Designing a minibinder against a Clostridioides DUF4116 protein

How does a small helical protein cover a surface that is both oily and charged? This site on a DUF4116 domain-containing protein from Clostridioides sets aromatic rings beside acidic and basic side chains, so a binder has to fit the rings while compensating any charges it shields from water. All structures and binding outcomes here are computed predictions, not laboratory measurements.

The target sequence: MKYIKDQTEEMCLESIKQNPFTIYYVNEQLDEICREALRQNKNTIEYIKDKEKYLEEFDIKYLKKQGKVREVIAIKENEEWLFTVGCQFKMTKEKFIYRIHTDNGGFNLSLGINVHRKVYLNFLEQFD

The starting binder, 82 residues long: NNQSELFEKVFQFVRIMMRVLDGDSDEEDRKKLIKLYKKLVKNKKLKKILEKIFKKFKKKKLTKEEVFKFFLRLNDIIKSLN

Co-folded model of the target and the binder:
Amino acid sequence: MKYIKDQTEEMCLESIKQNPFTIYYVNEQLDEICREALRQNKNTIEYIKDKEKYLEEFDIKYLKKQGKVREVIAIKENEEWLFTVGCQFKMTKEKFIYRIHTDNGGFNLSLGINVHRKVYLNFLEQFD
Amino acid sequence: NNQSELFEKVFQFVRIMMRVLDGDSDEEDRKKLIKLYKKLVKNKKLKKILEKIFKKFKKKKLTKEEVFKFFLRLNDIIKSLN
């Protein structure tokens, strides 16, 4: 798959049905291919280039990477929002807030802490 | 369930490796990678593949494309566990 320059949609869909993370190797991530990967496993969102297109449909919230601010992926599981940032996978909102304030790994605080924190905290306002 | 828990650890391991290869990691990320590795190699069916990946990683001879190929293989093995 990864060395085929002229991938067909059918070839990609068959690959995705075998393993949804094969979307990493798909050159042209057509809508149906992305949706199939997301239906099988929402974690495939990390490897989808046009993430924003699928957020509402799959109940995913996303904070785009901005300079020193890391991207944040929020996925709702069992009525709870879980946050993935850097090496931190599926944090609770409480754990994410704790890490925003404590400079623990994943947040590289080479810049002023207040600038980073405000962006993350503003993002979190949309969650209960 | 043990399959879901195992998948999540493998996925975290792969995510951190990818970040290190991108130059987007710190010492805490690397410590977490080693901690995950030590837990994951206790699984006999994953051990051989994990040792191969980690050896290449330490020698800086591993590409992101290779890491992801290993991830797909590890994922297939996890799906086959009872």
């Amino acid at each position: 798959m990864k060395y085929i320059k002229d991938q067909t949609e059918e070839m990609c869909l068959e690959s995705i049905k075998q393993n949804p993370f094969t979307i990493y190797y798909v050159n042209e991530q057509l809508d149906e291919i992305c949706r199939e990967a997301l239906r099988q496993n929402k974690n495939t969102i990390e490897y989808i280039k046009d993430k924003e297109k699928y957020l509402e449909e799959f109940d995913i919230k996303y904070l785009k990477k901005q300079g020193k601010v890391r991207e944040v992926i929020a996925i709702k599981e069992n009525e709870e929002w879980l946050f993935t940032v850097g090496c931190q996978f599926k944090m609770t909102k409480e754990k994410f807030i704790y890490r925003i304030h404590t400079d623990n790994g994943g947040f590289n605080l080479s810049l002023g802490i207040n600038v980073h924190r405000k962006v993350y905290l503003n993002f979190l306002e949309q969650f209960d | 369930n043990n399959q879901s828990e195992l998948f999540e650890k493998v996925f975290q391991f792969v995510r951190i490796m990818m970040r290190v290869l991108d130059g987007d990691s710190d010492e805490e990320d690397r410590k977490k990678l080693i901690k995950l590795y030590k837990k994951l190699v206790k699984n006999k069916k994953l051990k051989k593949i994990l040792e191969k990946i980690f050896k290449k990683f330490k020698k800086k001879k591993l590409t992101k494309e290779e890491v992801f190929k290993f991830f797909l293989r590890l994922n297939d093995i996890i799906k086959s566990l009872n």

Each candidate makes replacements in the baseline, the best binder so far, and is compared with it.

Binder F71, in helix 4, rests against target F21. Is there any binding benefit from F71→M? None: it is a predicted liability. Methionine still reaches F21, but binder F7 and L72 lose contact with that ring, and binder N75 loses its hydrogen bond to target N19. A flat ring may organize this patch better than a flexible chain.

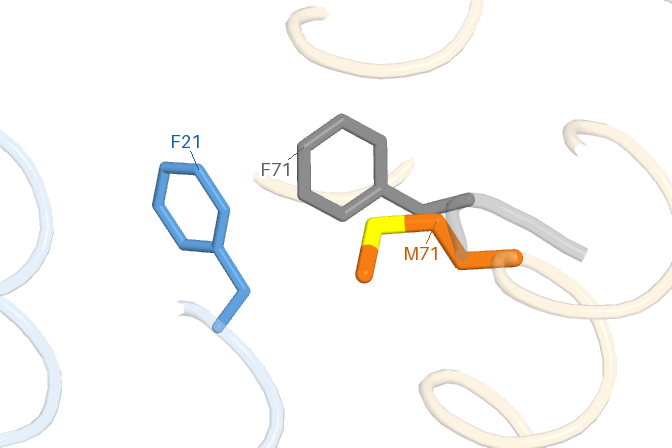
F71→M beside target F21, with the old side chain gray, the new one orange and the target residue blue. Dashes in these pictures mark polar contacts in a single prediction; the text goes by what most predictions agree on, which may be fewer bonds.

Binder R15 forms a salt bridge with target E46 and hydrogen-bonds to the target's G86 backbone, while binder F68 nestles among target F21, Y24, Y25 and Y47. Should we expect R15→I with F68→V to change binding? Yes, the prediction is far worse, with no reliable placement of the binder. Lost polar bonds or reduced packing could be responsible, but the two replacements cannot be separated.

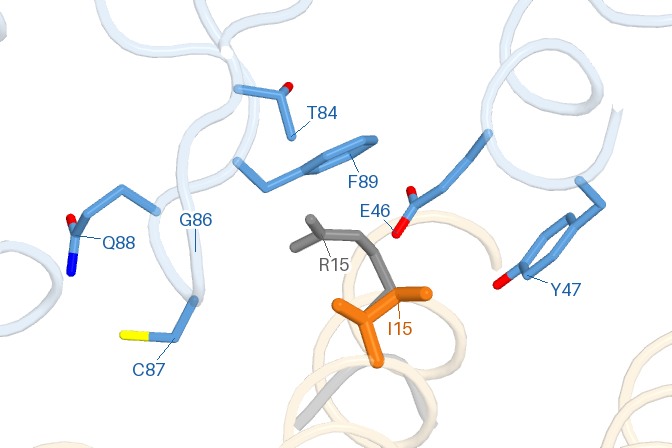
R15→I, laid onto the baseline's pose, near target E46, Y47, G86 and F89.

Binder K69 lies against target K2, and its backbone hydrogen-bonds to target Y25. Is K69→G an improvement? Yes, a predicted improvement, and it becomes the baseline. Glycine keeps the backbone bond, and binder R19 gains a salt bridge to target E71, although some packing is lost elsewhere. The likely benefit is relief from holding two positive charges together.

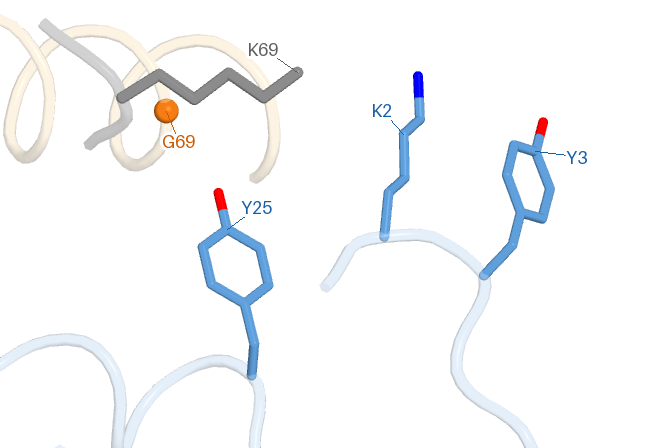
K69→G near target K2, Y3 and Y25.

In helix 2, binder E28 touches target C87, pairs with target R99, and hydrogen-bonds to the target's Q88 and G106 backbone. Does E28→D gain or lose affinity? It loses predicted affinity. Aspartate gives up those contacts and only grazes target N104, while binder R19 and D24 also lose salt bridges. The charge is unchanged, so the shorter reach is probably at fault.

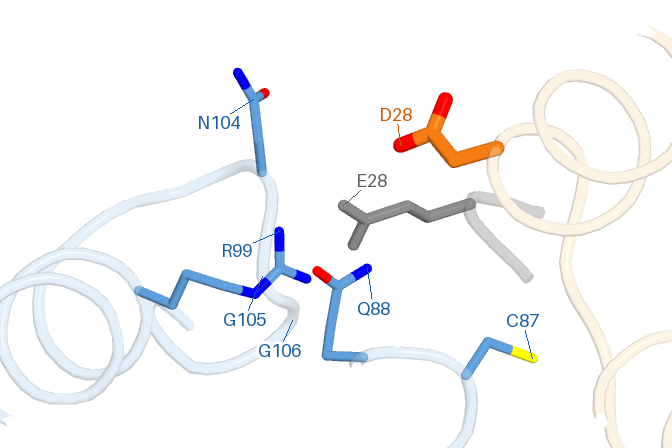
E28→D near target C87, Q88, R99, N104 and G106.

Binder E65 hydrogen-bonds through its backbone to target Y25. Does E65→R bring any binding benefit? No benefit and no harm are predicted, so E65 stays. Arginine keeps the bond and adds packing against Y25, while some salt bridges disappear elsewhere. A bond made by the backbone may explain why reversing the charge is tolerated.

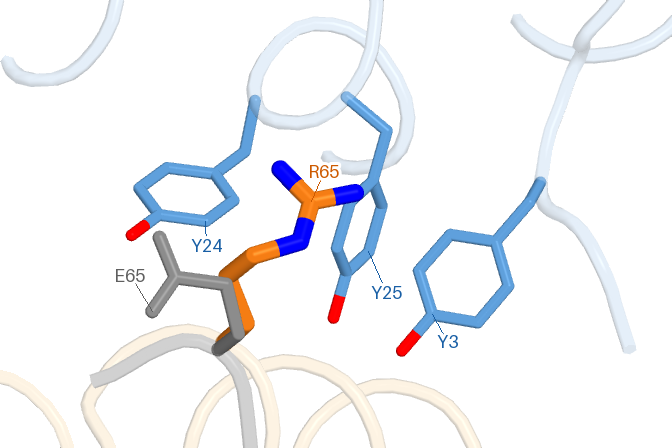
E65→R near target Y3, Y24 and Y25.

Binder V14, in helix 1, only brushes target Y47. Will V14→R leave binding intact? No, predicted binding becomes much worse, and the binder has no dependable pose. With no new contacts to inspect, one guess is that a long, charged side chain cannot fit where the small, nonpolar valine sits.

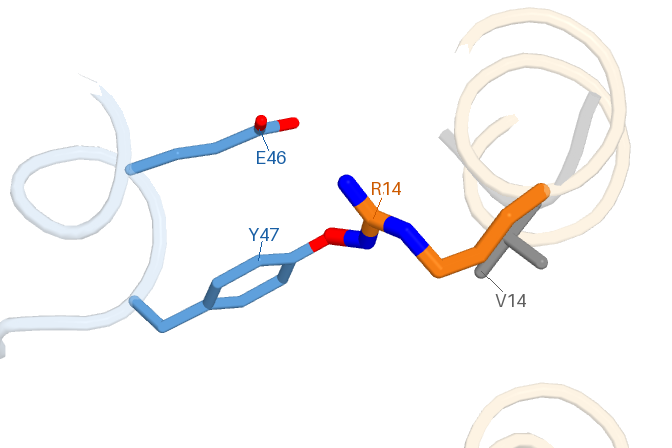
V14→R near target E46 and Y47.

Binder F71 still meets target F21. Does F71→L improve on the baseline? No, it is a large predicted step backward. Leucine also touches F21, but binder R19 and D24 lose their salt bridges to target E71 and K65, respectively. Being hydrophobic seems insufficient here, perhaps because the ring's shape helps seat the whole binder.

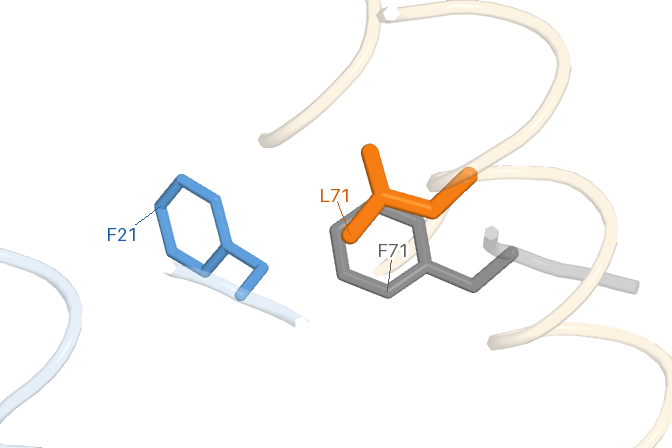
F71→L beside target F21.

Binder F68 contacts target F21, Y24, Y25 and Y47. Does affinity rise or fall with F68→M? Predicted affinity rises, and this candidate becomes the baseline. Methionine keeps the tyrosine contacts, though not F21 in this structure, and binder L72 now reaches target N19. A flexible, nonpolar chain may settle among the tyrosines more easily than a rigid ring.

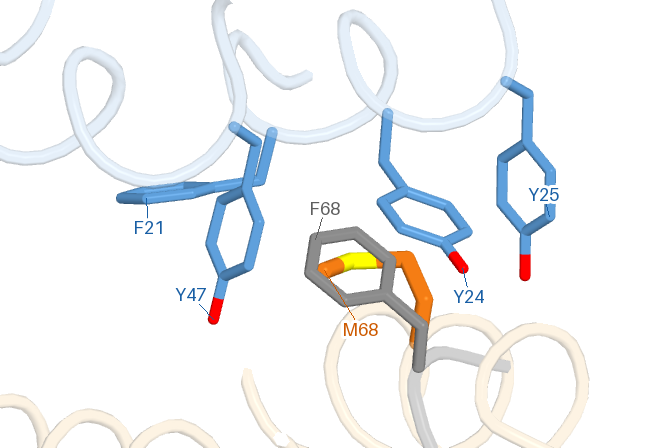
F68→M among target F21, Y24, Y25 and Y47.

Binder L72 lies across target N19, F21, T22 and Y25. Is anything gained from L72→V? No, it is predicted to hurt binding. Valine keeps T22 but loses both rings. New hydrogen bonds to N19, from its backbone and from binder N75 and D76, apparently cannot repay the lost nonpolar contact.

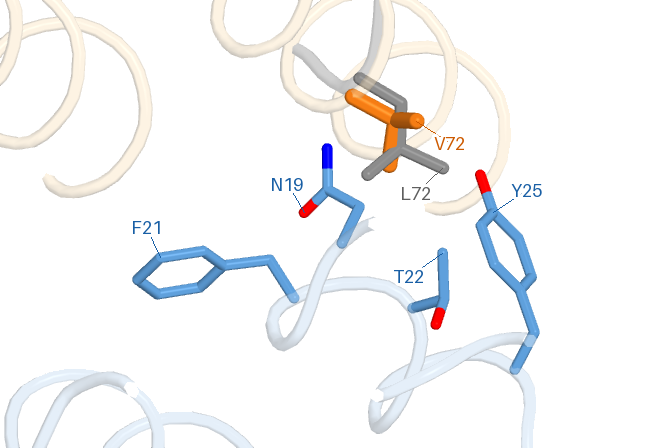
L72→V near target N19, F21, T22 and Y25.

Should we expect F71→W, which enlarges the binder's ring against target F21, to alter binding? Yes, modelled binding changes greatly for the worse. Tryptophan still meets F21, and binder N75 gains a hydrogen bond to target N19, so the contacts do not explain the drop. The double ring may simply be too bulky.

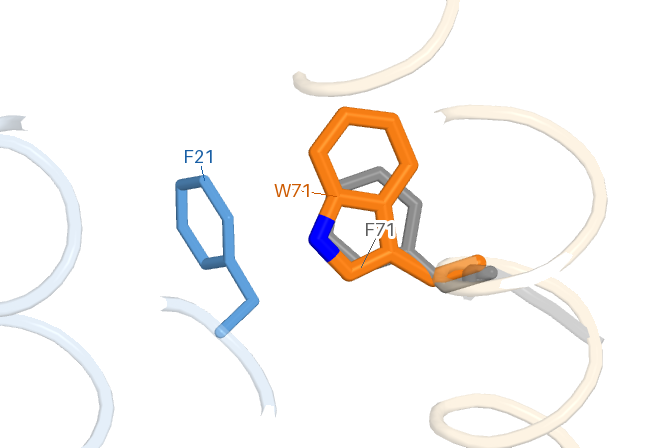
F71→W beside target F21.

Binder N2, at the start of helix 1, has no lasting contact with the target. Is N2→Y an improvement? No, it is predicted to be on par, and it is not kept. Tyrosine finds no steady partner either, probably because the position lies away from the interface.

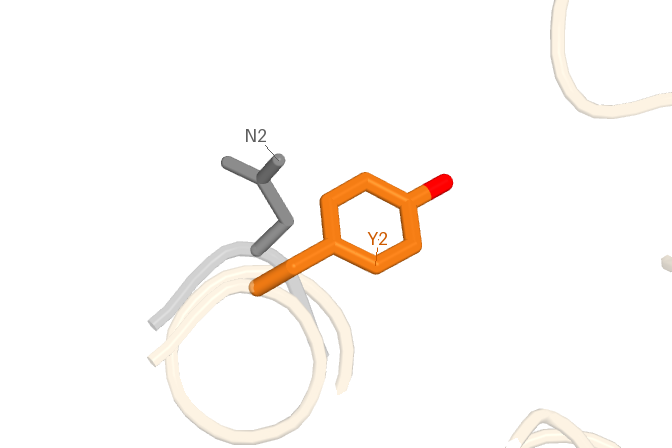
N2→Y, with no target residue close enough to draw.

Binder L72 still spans target N19, F21, T22 and Y25. Does L72→A lose or gain affinity? It loses affinity in the prediction. Alanine merely skims N19. As with valine, the side chain appears too short to cover the target's rings.

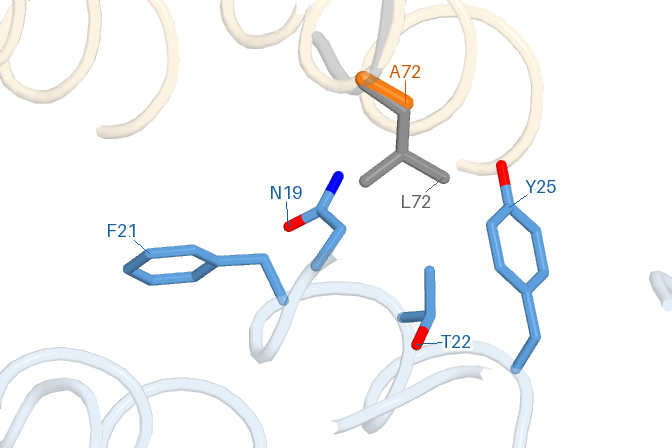
L72→A near target N19, F21, T22 and Y25.

Binder R15 holds the target's E46 and G86 backbone, while the backbone of binder G69 bonds to target Y25. Is there any benefit from R15→V with G69→A? None: the pair is a severe predicted liability, leaving no trustworthy pose. Both candidates that remove R15 fare badly, which suggests its polar bonds matter, but each carries a second replacement.

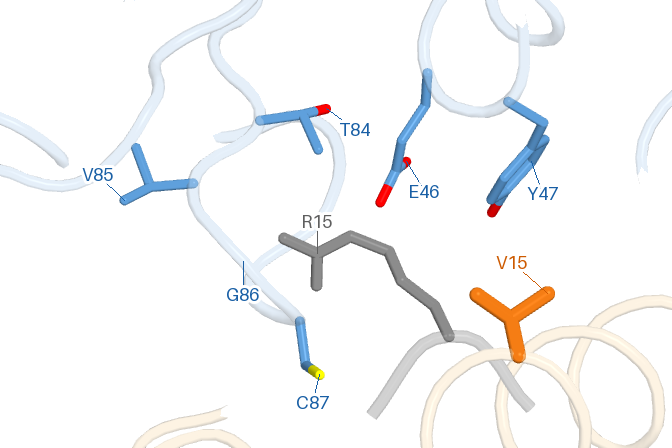
R15→V near target E46, Y47, G86 and C87.

Binder Q12 leans on target F89, and binder F71 on target F21. Do Q12→R and F71→Y together leave binding intact or change it? Predicted binding changes for the better, and both join the baseline. Each keeps its partner, and binder F11 gains contact with target E46, although binder F7 leaves F21 and binder E8 loses its salt bridge to target K90. Arginine may lie favorably against the F89 ring, while tyrosine preserves phenylalanine's ring shape. Neither can take the credit alone.

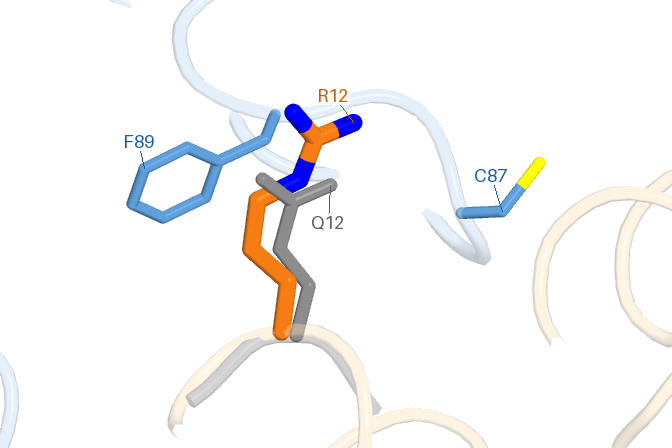
Q12→R near target C87 and F89.

Binder R12 now rests on target F89. Is R12→K better than the baseline? No, it is a predicted step backward. Lysine still touches F89, but binder F11 loses target E46. Since both side chains are positive, arginine's flat tip may be what suits the ring.

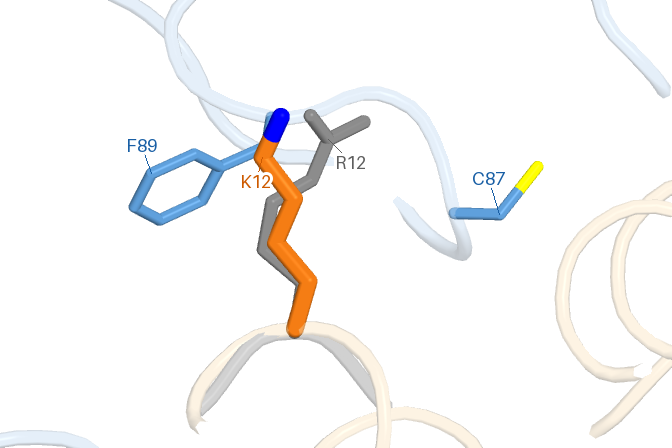
R12→K near target C87 and F89.

Binder K64 makes only glancing contact with target Y24. Does K64→E gain or lose affinity? It loses a great deal of predicted affinity. Glutamate touches Y24 just as lightly, while binder F11 loses target E46 and binder M68 loses the contact it makes with target F21 in this baseline. The local contact does not explain so large an effect, though reversing the charge could shift helix 4.

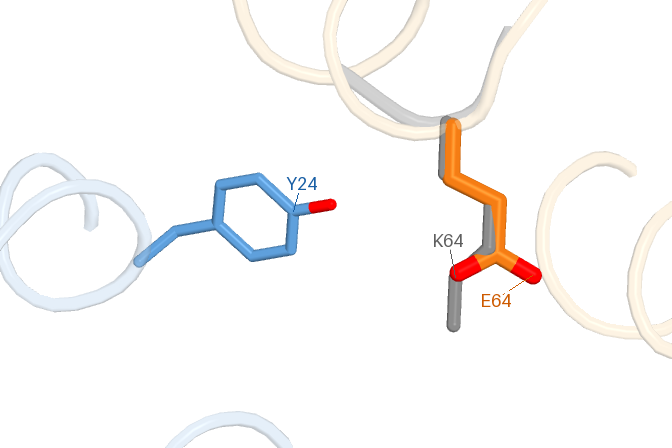
K64→E beside target Y24.

The best design carries Q12→R, F68→M, K69→G and F71→Y. It is predicted to bind far better than the starting binder, with a confidently modelled interface.

Its sequence: NNQSELFEKVFRFVRIMMRVLDGDSDEEDRKKLIKLYKKLVKNKKLKKILEKIFKKFKKKKLTKEEVMGFYLRLNDIIKSLN

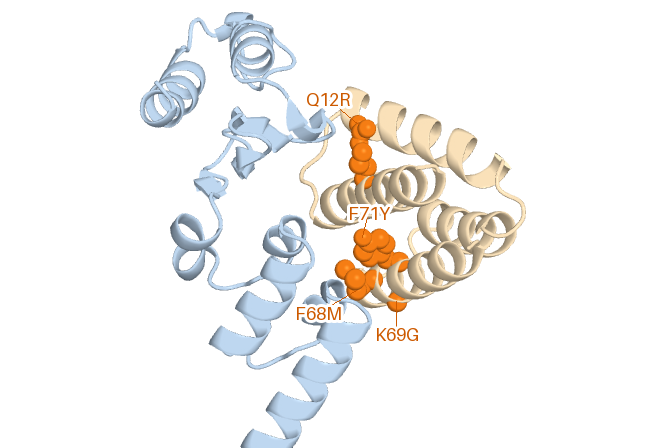
The final complex, with the target pale blue, the binder pale orange and the side chains that differ from the start as orange spheres.

So what does this target want? The predictions favor a helix 4 that closely fits target F21, Y24, Y25 and Y47. On the binder, that means flexible methionine at 68, leucine's reach at 72, and a single aromatic ring at 71. Glycine is preferred to lysine at 69, next to target K2.

Along binder helices 1 and 2, the favored design keeps F11 against target F21 and F89 and uses long, charged side chains: arginine at 12 against target F89, glutamate at 28 reaching target R99, and probably arginine at 15 for target E46. Binder positions 2 and 65 tolerate the replacements tried. The predictions argue against shortening 28 or 72, putting a non-aromatic or oversized side chain at 71, and using lysine at 12, arginine at 14 or glutamate at 64, even though those last two positions hardly meet the target.